The binder covers a patch of the bacterial protein YahA made up of the start of the chain, a short helix and a nearby loop. The surface mixes hydrophobic side chains with charged ones and exposed backbone groups. The binder is a 125-residue nanobody, numbered sequentially like the target and not by an antibody scheme.

Target sequence: MIAQTILQQIGGRRFAAMTGSRDFINMGNGLRMSLAKNKTSANRLDITYDEGLDLYNMRFYRKTFSKKTFECNTKDIAGYEGVYCDMLEDIFTQVTGLYTRF

Starting nanobody: QVQLQESGGGLVQAGGSLRLSCAASGRSVSDYGMGWFRQAPGKEREFVATISVIGDSTYYTDSVKGRFTISRDNAKNTVYLQMNSLKPDDTAVYYCAASFYLDRPLTGESEYAYWGQGTQVTVSS

Here is the predicted structure of the unmutated complex.
Amino acid sequence: MIAQTILQQIGGRRFAAMTGSRDFINMGNGLRMSLAKNKTSANRLDITYDEGLDLYNMRFYRKTFSKKTFECNTKDIAGYEGVYCDMLEDIFTQVTGLYTRF
Amino acid sequence: QVQLQESGGGLVQAGGSLRLSCAASGRSVSDYGMGWFRQAPGKEREFVATISVIGDSTYYTDSVKGRFTISRDNAKNTVYLQMNSLKPDDTAVYYCAASFYLDRPLTGESEYAYWGQGTQVTVSS
Repeated sequence: MIAQTILQQIGGRRFAAMTGSRDFINMGNGLRMSLAKNKTSANRLDITYDEGLDLYNMRFYRKTFSKKTFECNTKDIAGYEGVYCDMLEDIFTQVTGLYTRF
Repeated sequence: QVQLQESGGGLVQAGGSLRLSCAASGRSVSDYGMGWFRQAPGKEREFVATISVIGDSTYYTDSVKGRFTISRDNAKNTVYLQMNSLKPDDTAVYYCAASFYLDRPLTGESEYAYWGQGTQVTVSS
């Protein structure tokens, strides 16, 4: 239940409503989401569970499709390793500029 | 991998009710967006109902609103479709499906990764 646990810890329905994040995907070992327009070029966030550390890793990135080359391109924007569950929202806001609470 | 098995189909008179069950194994239904689709003879498979992980939000195709109810029982690892006030037009094979998406109305077949074998519902006039 890692994806659902991460979603609960980052704020669940409140987080989705406040940030406009959508398309939450169960990765098995983590949670993926699509990001709303924000202060970076990132359009996706992966939050994965590091079982060895009992902590999370966060990967903000941009995924695009090139019509010229017919290739998917991925560009890492920001990455955080060893994140405590109570820091997920603060890091999200720090990177994206989107607030998760009133 | 989640494996899905539908049951509860059968023959019923118009105005009657049936409860379909979709038993999951291998994974918990709480980890997936769950849906029901149906395919009548000679027609394309169509969306019926979905229940999201986030908020247990439900969505229905217009022709079944107010008559059908999707629900989830995590303790039994089962999703249900309660079908009331059945009409002959509801005659179809009903399929349960599971999606990796957690949060939105999942009305398209392509959004679902795992499918059951289907159960026949026949509504006589």

Every structure and binding effect described here is a prediction from computation, not a measurement.

In the starting model, the binder's CDR3 runs along the target loop from R22 to N26, with F100 and L102 pairing backbone to backbone with target N26 and F24. In CDR2, V53 rests on target Q4, and I54 on target L7 and F24. D31 in CDR1 touches target M1 and N26. Each variant is built from the current lead, the best design so far, and compared with it.

## Variant 1: Y101→N

Replacing Y101 with asparagine is predicted to improve binding. The tyrosine lies against target D23 and I25, whereas the smaller asparagine touches only I25. Elsewhere, binder F100 gains contact with target N26, and binder V53 draws away from target Q4. The aromatic ring appears dispensable, and removing it may let CDR3 settle more comfortably. This variant becomes the current lead.

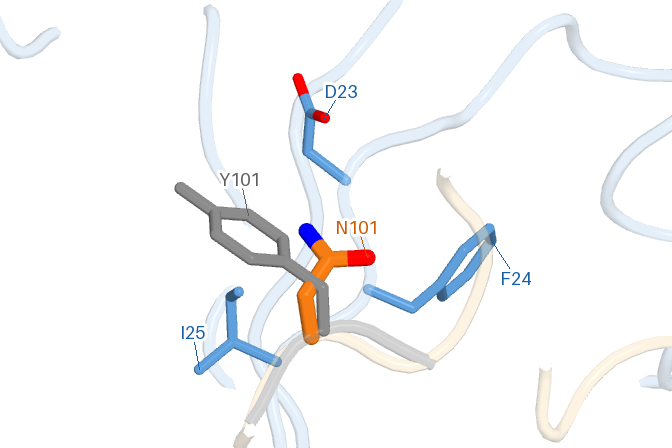
Y101→N beside target D23, F24 and I25, with the old side chain in gray, the new one in orange and target residues in blue. Throughout, dashed lines are the polar contacts of just the one model drawn; a bond that most other predictions lack is treated as absent in the text.

## Variant 2: D103→E

With D103→E, the design underperforms by a wide margin in silico. The aspartate sits against target D23 and F24 and hydrogen-bonds to their backbone, despite the nearby negative charge of D23. Glutamate yields no reliable model of the complex. It keeps the charge but adds a methylene group, which probably carries the carboxylate past its backbone partners.

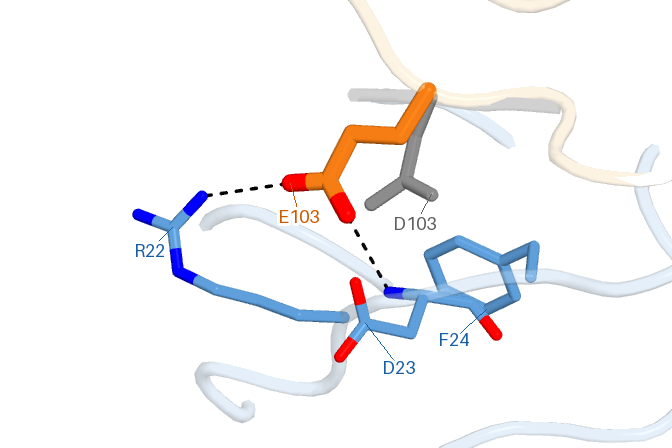
D103→E with target R22, D23 and F24.

## Variant 3: R104→K

R104→K leaves predicted binding essentially unchanged. Lysine preserves the arginine's salt bridge to target D23 and also packs against that residue, while binder L102 loses contact with target N26. Either positive side chain seems to serve, and the lead keeps arginine.

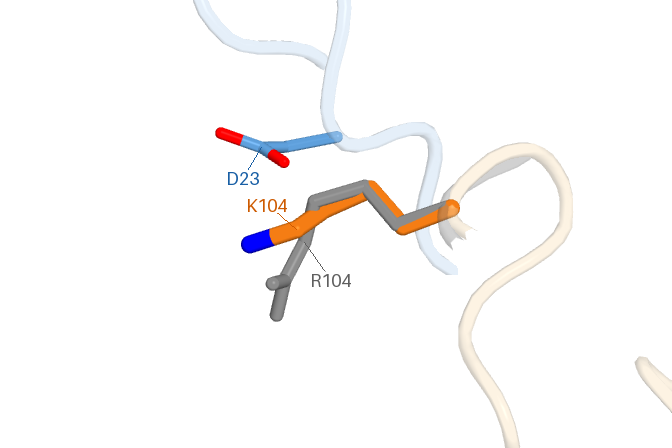
R104→K next to target D23.

## Variant 4: D103→S

The replacement D103→S is predicted to impair binding severely, and the binder cannot be placed with confidence. Serine removes the like-charge pairing with target D23, but its short, neutral side chain is probably a poor substitute in the hydrogen bonds to the D23 and F24 backbone. Together with the glutamate result, this suggests that both reach and chemistry matter.

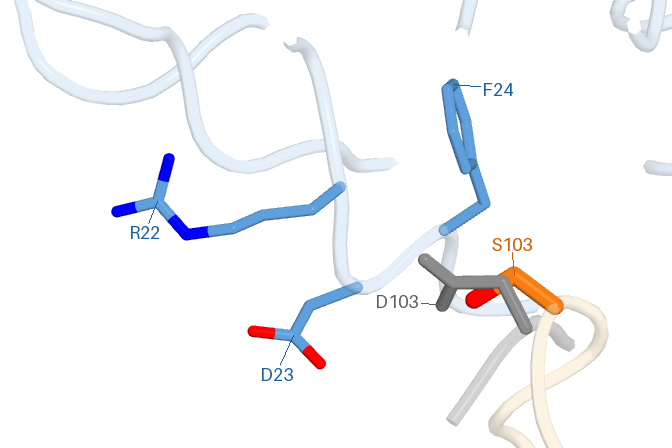
D103→S with target R22, D23 and F24.

## Variant 5: D31→Y

Tyrosine in place of D31 greatly underperforms in silico. In the lead, the aspartate nestles against target M1 and hydrogen-bonds to its backbone, while its own backbone bonds to target N26. No dependable binding geometry emerges for tyrosine, whose ring may be too bulky for this spot and offers no carboxylate.

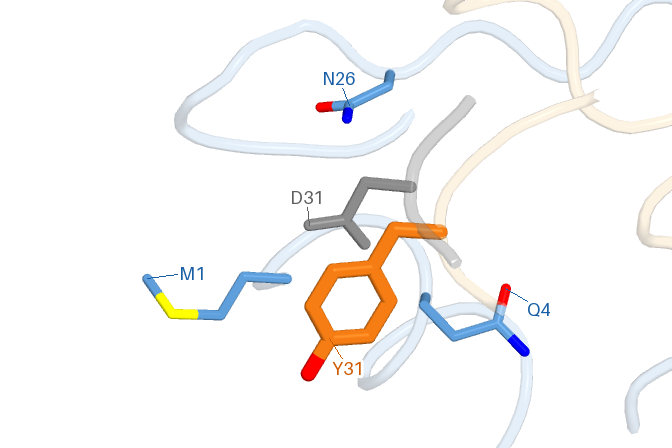
D31→Y among target M1, Q4 and N26.

## Variant 6: F100→R

F100→R outperforms the lead in silico. The backbone hydrogen bond to target N26 survives, although neither position 100 nor binder L102 now packs against N26. These contacts do not explain the gain, though a flexible, charged side chain may suit a partly exposed position better than a phenyl ring. The current lead now carries N101 and R100.

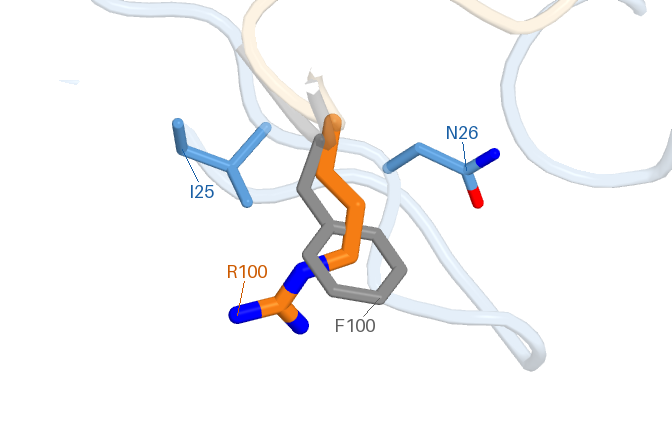
F100→R alongside target I25 and N26.

## Variant 7: R104→K

Repeated on the new lead, R104→K again makes no appreciable difference in silico. Both side chains form the salt bridge with target D23, which supports the idea that charge counts for more than shape here. Arginine stays.

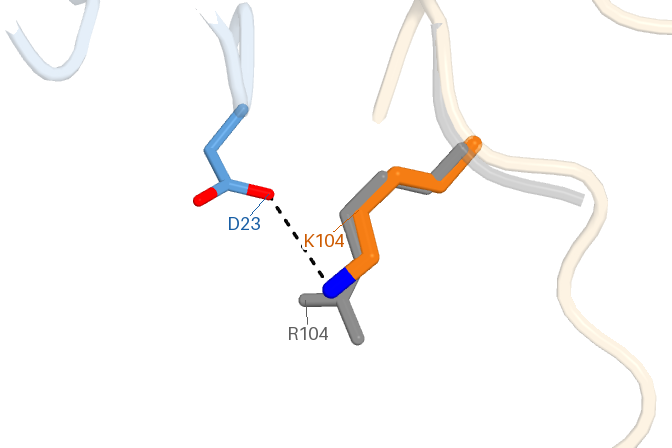
R104→K facing target D23.

## Variant 8: L102→Y

A large predicted loss of binding follows L102→Y. The leucine packs against target F24 and pairs with its backbone, while the tyrosine variant has no trustworthy bound structure. A longer, rigid ring with a polar tip probably fits this hydrophobic spot badly and may pull the paired backbones apart.

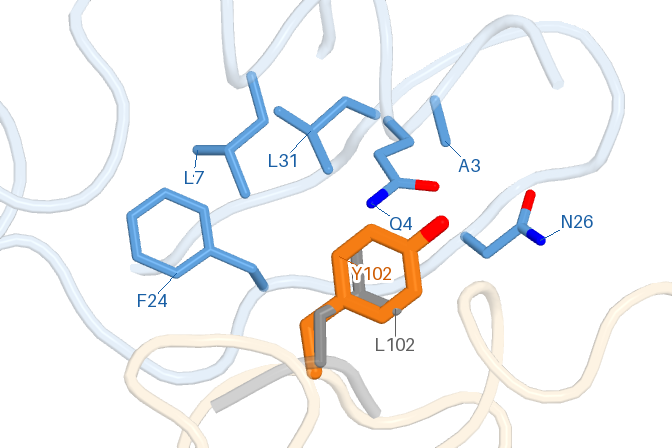
L102→Y amid target A3, Q4, L7, F24, N26 and L31.

## Variant 9: D31→Y

Tested with R100 present, D31→Y is once more predicted to impair binding heavily. The aspartate's links to target M1 and N26 again give way to an uncertain placement of the binder. The difficulty therefore seems to lie with tyrosine at this position, whichever of the two residues occupies position 100.

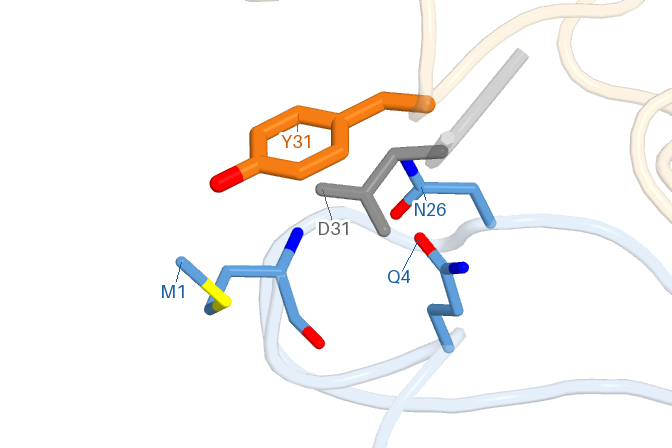
D31→Y near target M1, Q4 and N26.

## Variant 10: D31→N

D31→N underperforms in silico, though less drastically than tyrosine. Asparagine still packs on target M1 and retains the backbone bond to N26, but its side chain bonds to the backbone of target Q4 instead of M1. Because the two residues are nearly the same size, the loss points to the carboxylate. Negative charge generally suits the start of a helix, where backbone NH groups lack partners. The lead retains D31.

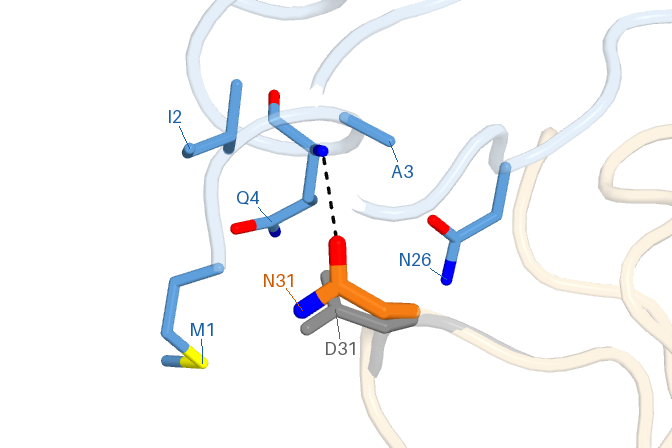
D31→N with target M1, I2, A3, Q4 and N26.

## Variant 11: R100→H

Histidine at position 100, R100→H, is predicted to impair binding sharply. The backbone pairing with target N26 persists, but binder D31 loses its hydrogen bonds to target M1 and N26. The cost may thus arise indirectly, through a shift of CDR1. A ring alone is an unlikely explanation, since those bonds are present with phenylalanine.

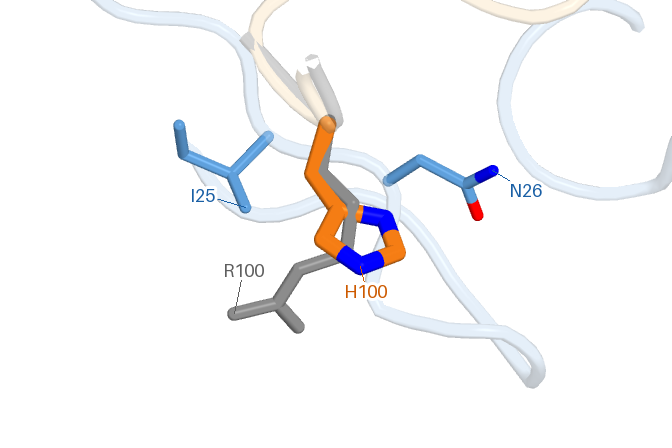
R100→H beside target I25 and N26.

## Variant 12: D103→E

On this lead too, D103→E falls far behind in silico. Where aspartate bonds to the backbone of target D23 and F24, glutamate again leaves the complex without a credible model. The repeat strengthens the inference that this site has little tolerance for extra length.

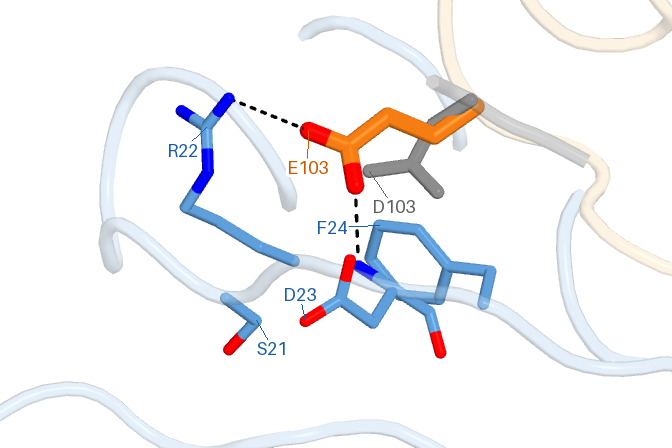
D103→E against target S21, R22, D23 and F24.

## Variant 13: R100→N

The R100→N variant underperforms the lead in silico. Asparagine makes the same backbone hydrogen bond to target N26 as arginine, so the contacts leave the difference unexplained. Arginine's length or charge may contribute, as polarity alone does not reproduce its effect.

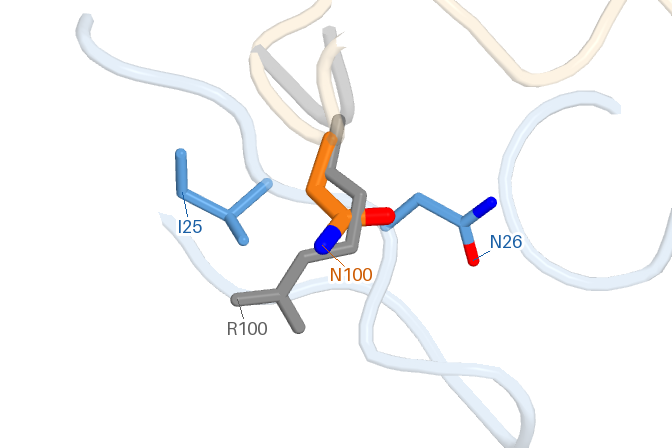
R100→N with target I25 and N26.

## Variant 14: V53→H

V53→H is predicted to impair binding substantially. Valine only grazes target Q4, whereas histidine hydrogen-bonds to it and packs against both Q4 and M1. Binder L102 also regains contact with target N26. However, binder D31 loses its packing and hydrogen bond with target M1, and binder I54 parts from target L7. The larger side chain seems to make its contacts by displacing more valuable ones, so valine remains.

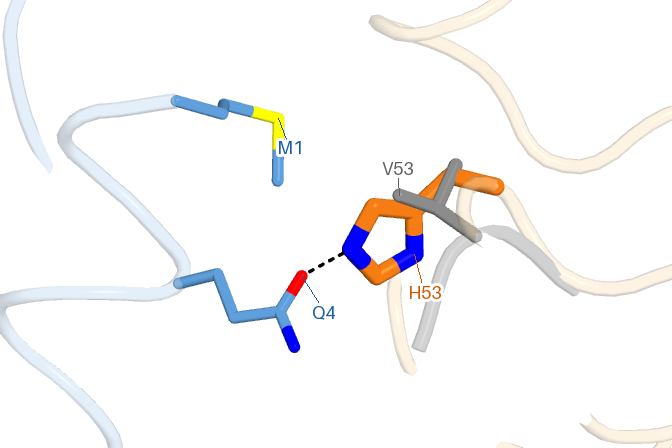
V53→H near target M1 and Q4, with the old binder superimposed on the new pose.

## Variant 15: R100→P

R100→P underperforms badly in silico and gives no convincing bound arrangement. All the other residues tried here pair with target N26 through the backbone. Proline has no amide hydrogen to donate and restricts the backbone's shape, either of which could disrupt that pairing.

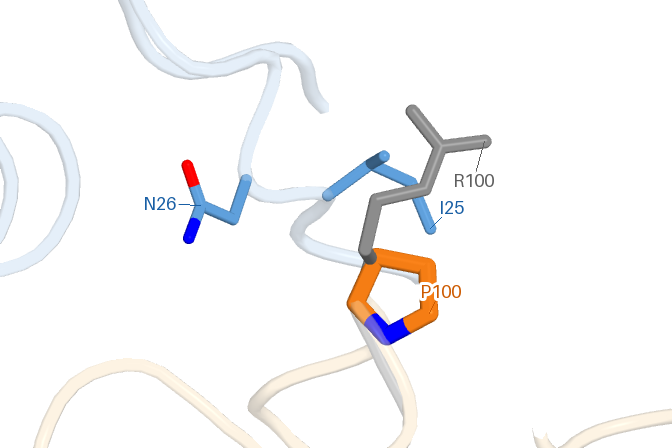
R100→P by target I25 and N26.

## Variant 16: G55→D

The replacement G55→D is predicted to improve binding greatly. Glycine, in CDR2, scarcely reaches target R13, but aspartate packs against it and forms a salt bridge. Binder I54 also gains contact with target G12, binder V53 settles back on target Q4, and binder D31 adds a hydrogen bond to the backbone of target I2. The new charge pair probably secures this edge of the interface and helps the neighboring residues seat. This variant becomes the current lead.

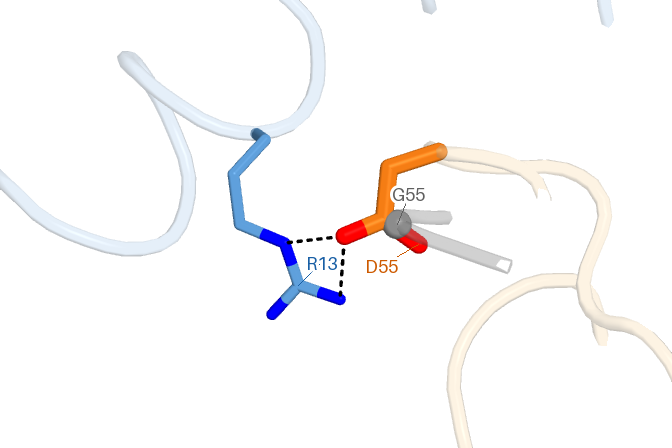
G55→D with target R13.

## The final design

The best design overall combines Y101→N, F100→R and G55→D. It far outperforms the starting nanobody in silico, and its interface is modelled with confidence. In that model, binder R100 also packs on target I25 and makes a further hydrogen bond to the backbone of N26.

Final nanobody: QVQLQESGGGLVQAGGSLRLSCAASGRSVSDYGMGWFRQAPGKEREFVATISVIDDSTYYTDSVKGRFTISRDNAKNTVYLQMNSLKPDDTAVYYCAASRNLDRPLTGESEYAYWGQGTQVTVSS

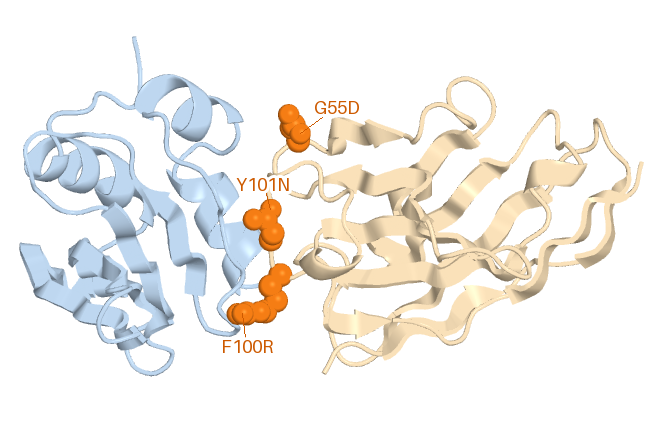
The whole final complex, with the target in pale blue, the binder in pale orange and the side chains that differ from the start as orange spheres.

## What the target wants from a binder

The predictions favor a CDR3 that pairs with the backbone of target F24 and N26 through binder positions 102 and 100. Arginine is the best residue tried at 100, and asparagine is preferred to tyrosine at 101. L102 and I54 supply compact hydrophobic side chains against target L7 and F24, although I54 is never varied.

Around this core, the models favor aspartate at three binder positions: 31 for the backbone at the start of the target chain, 55 for target R13, and 103 for the backbone of target D23 and F24. Position 104 can meet target D23 with either arginine or lysine.

The predictions argue against bulky rings at 31, 53 and 102, against histidine, asparagine or proline at 100, against neutralizing D31, and against exchanging D103 for glutamate or serine. New contacts appear most useful when they engage an unused partner and leave the existing ones in place.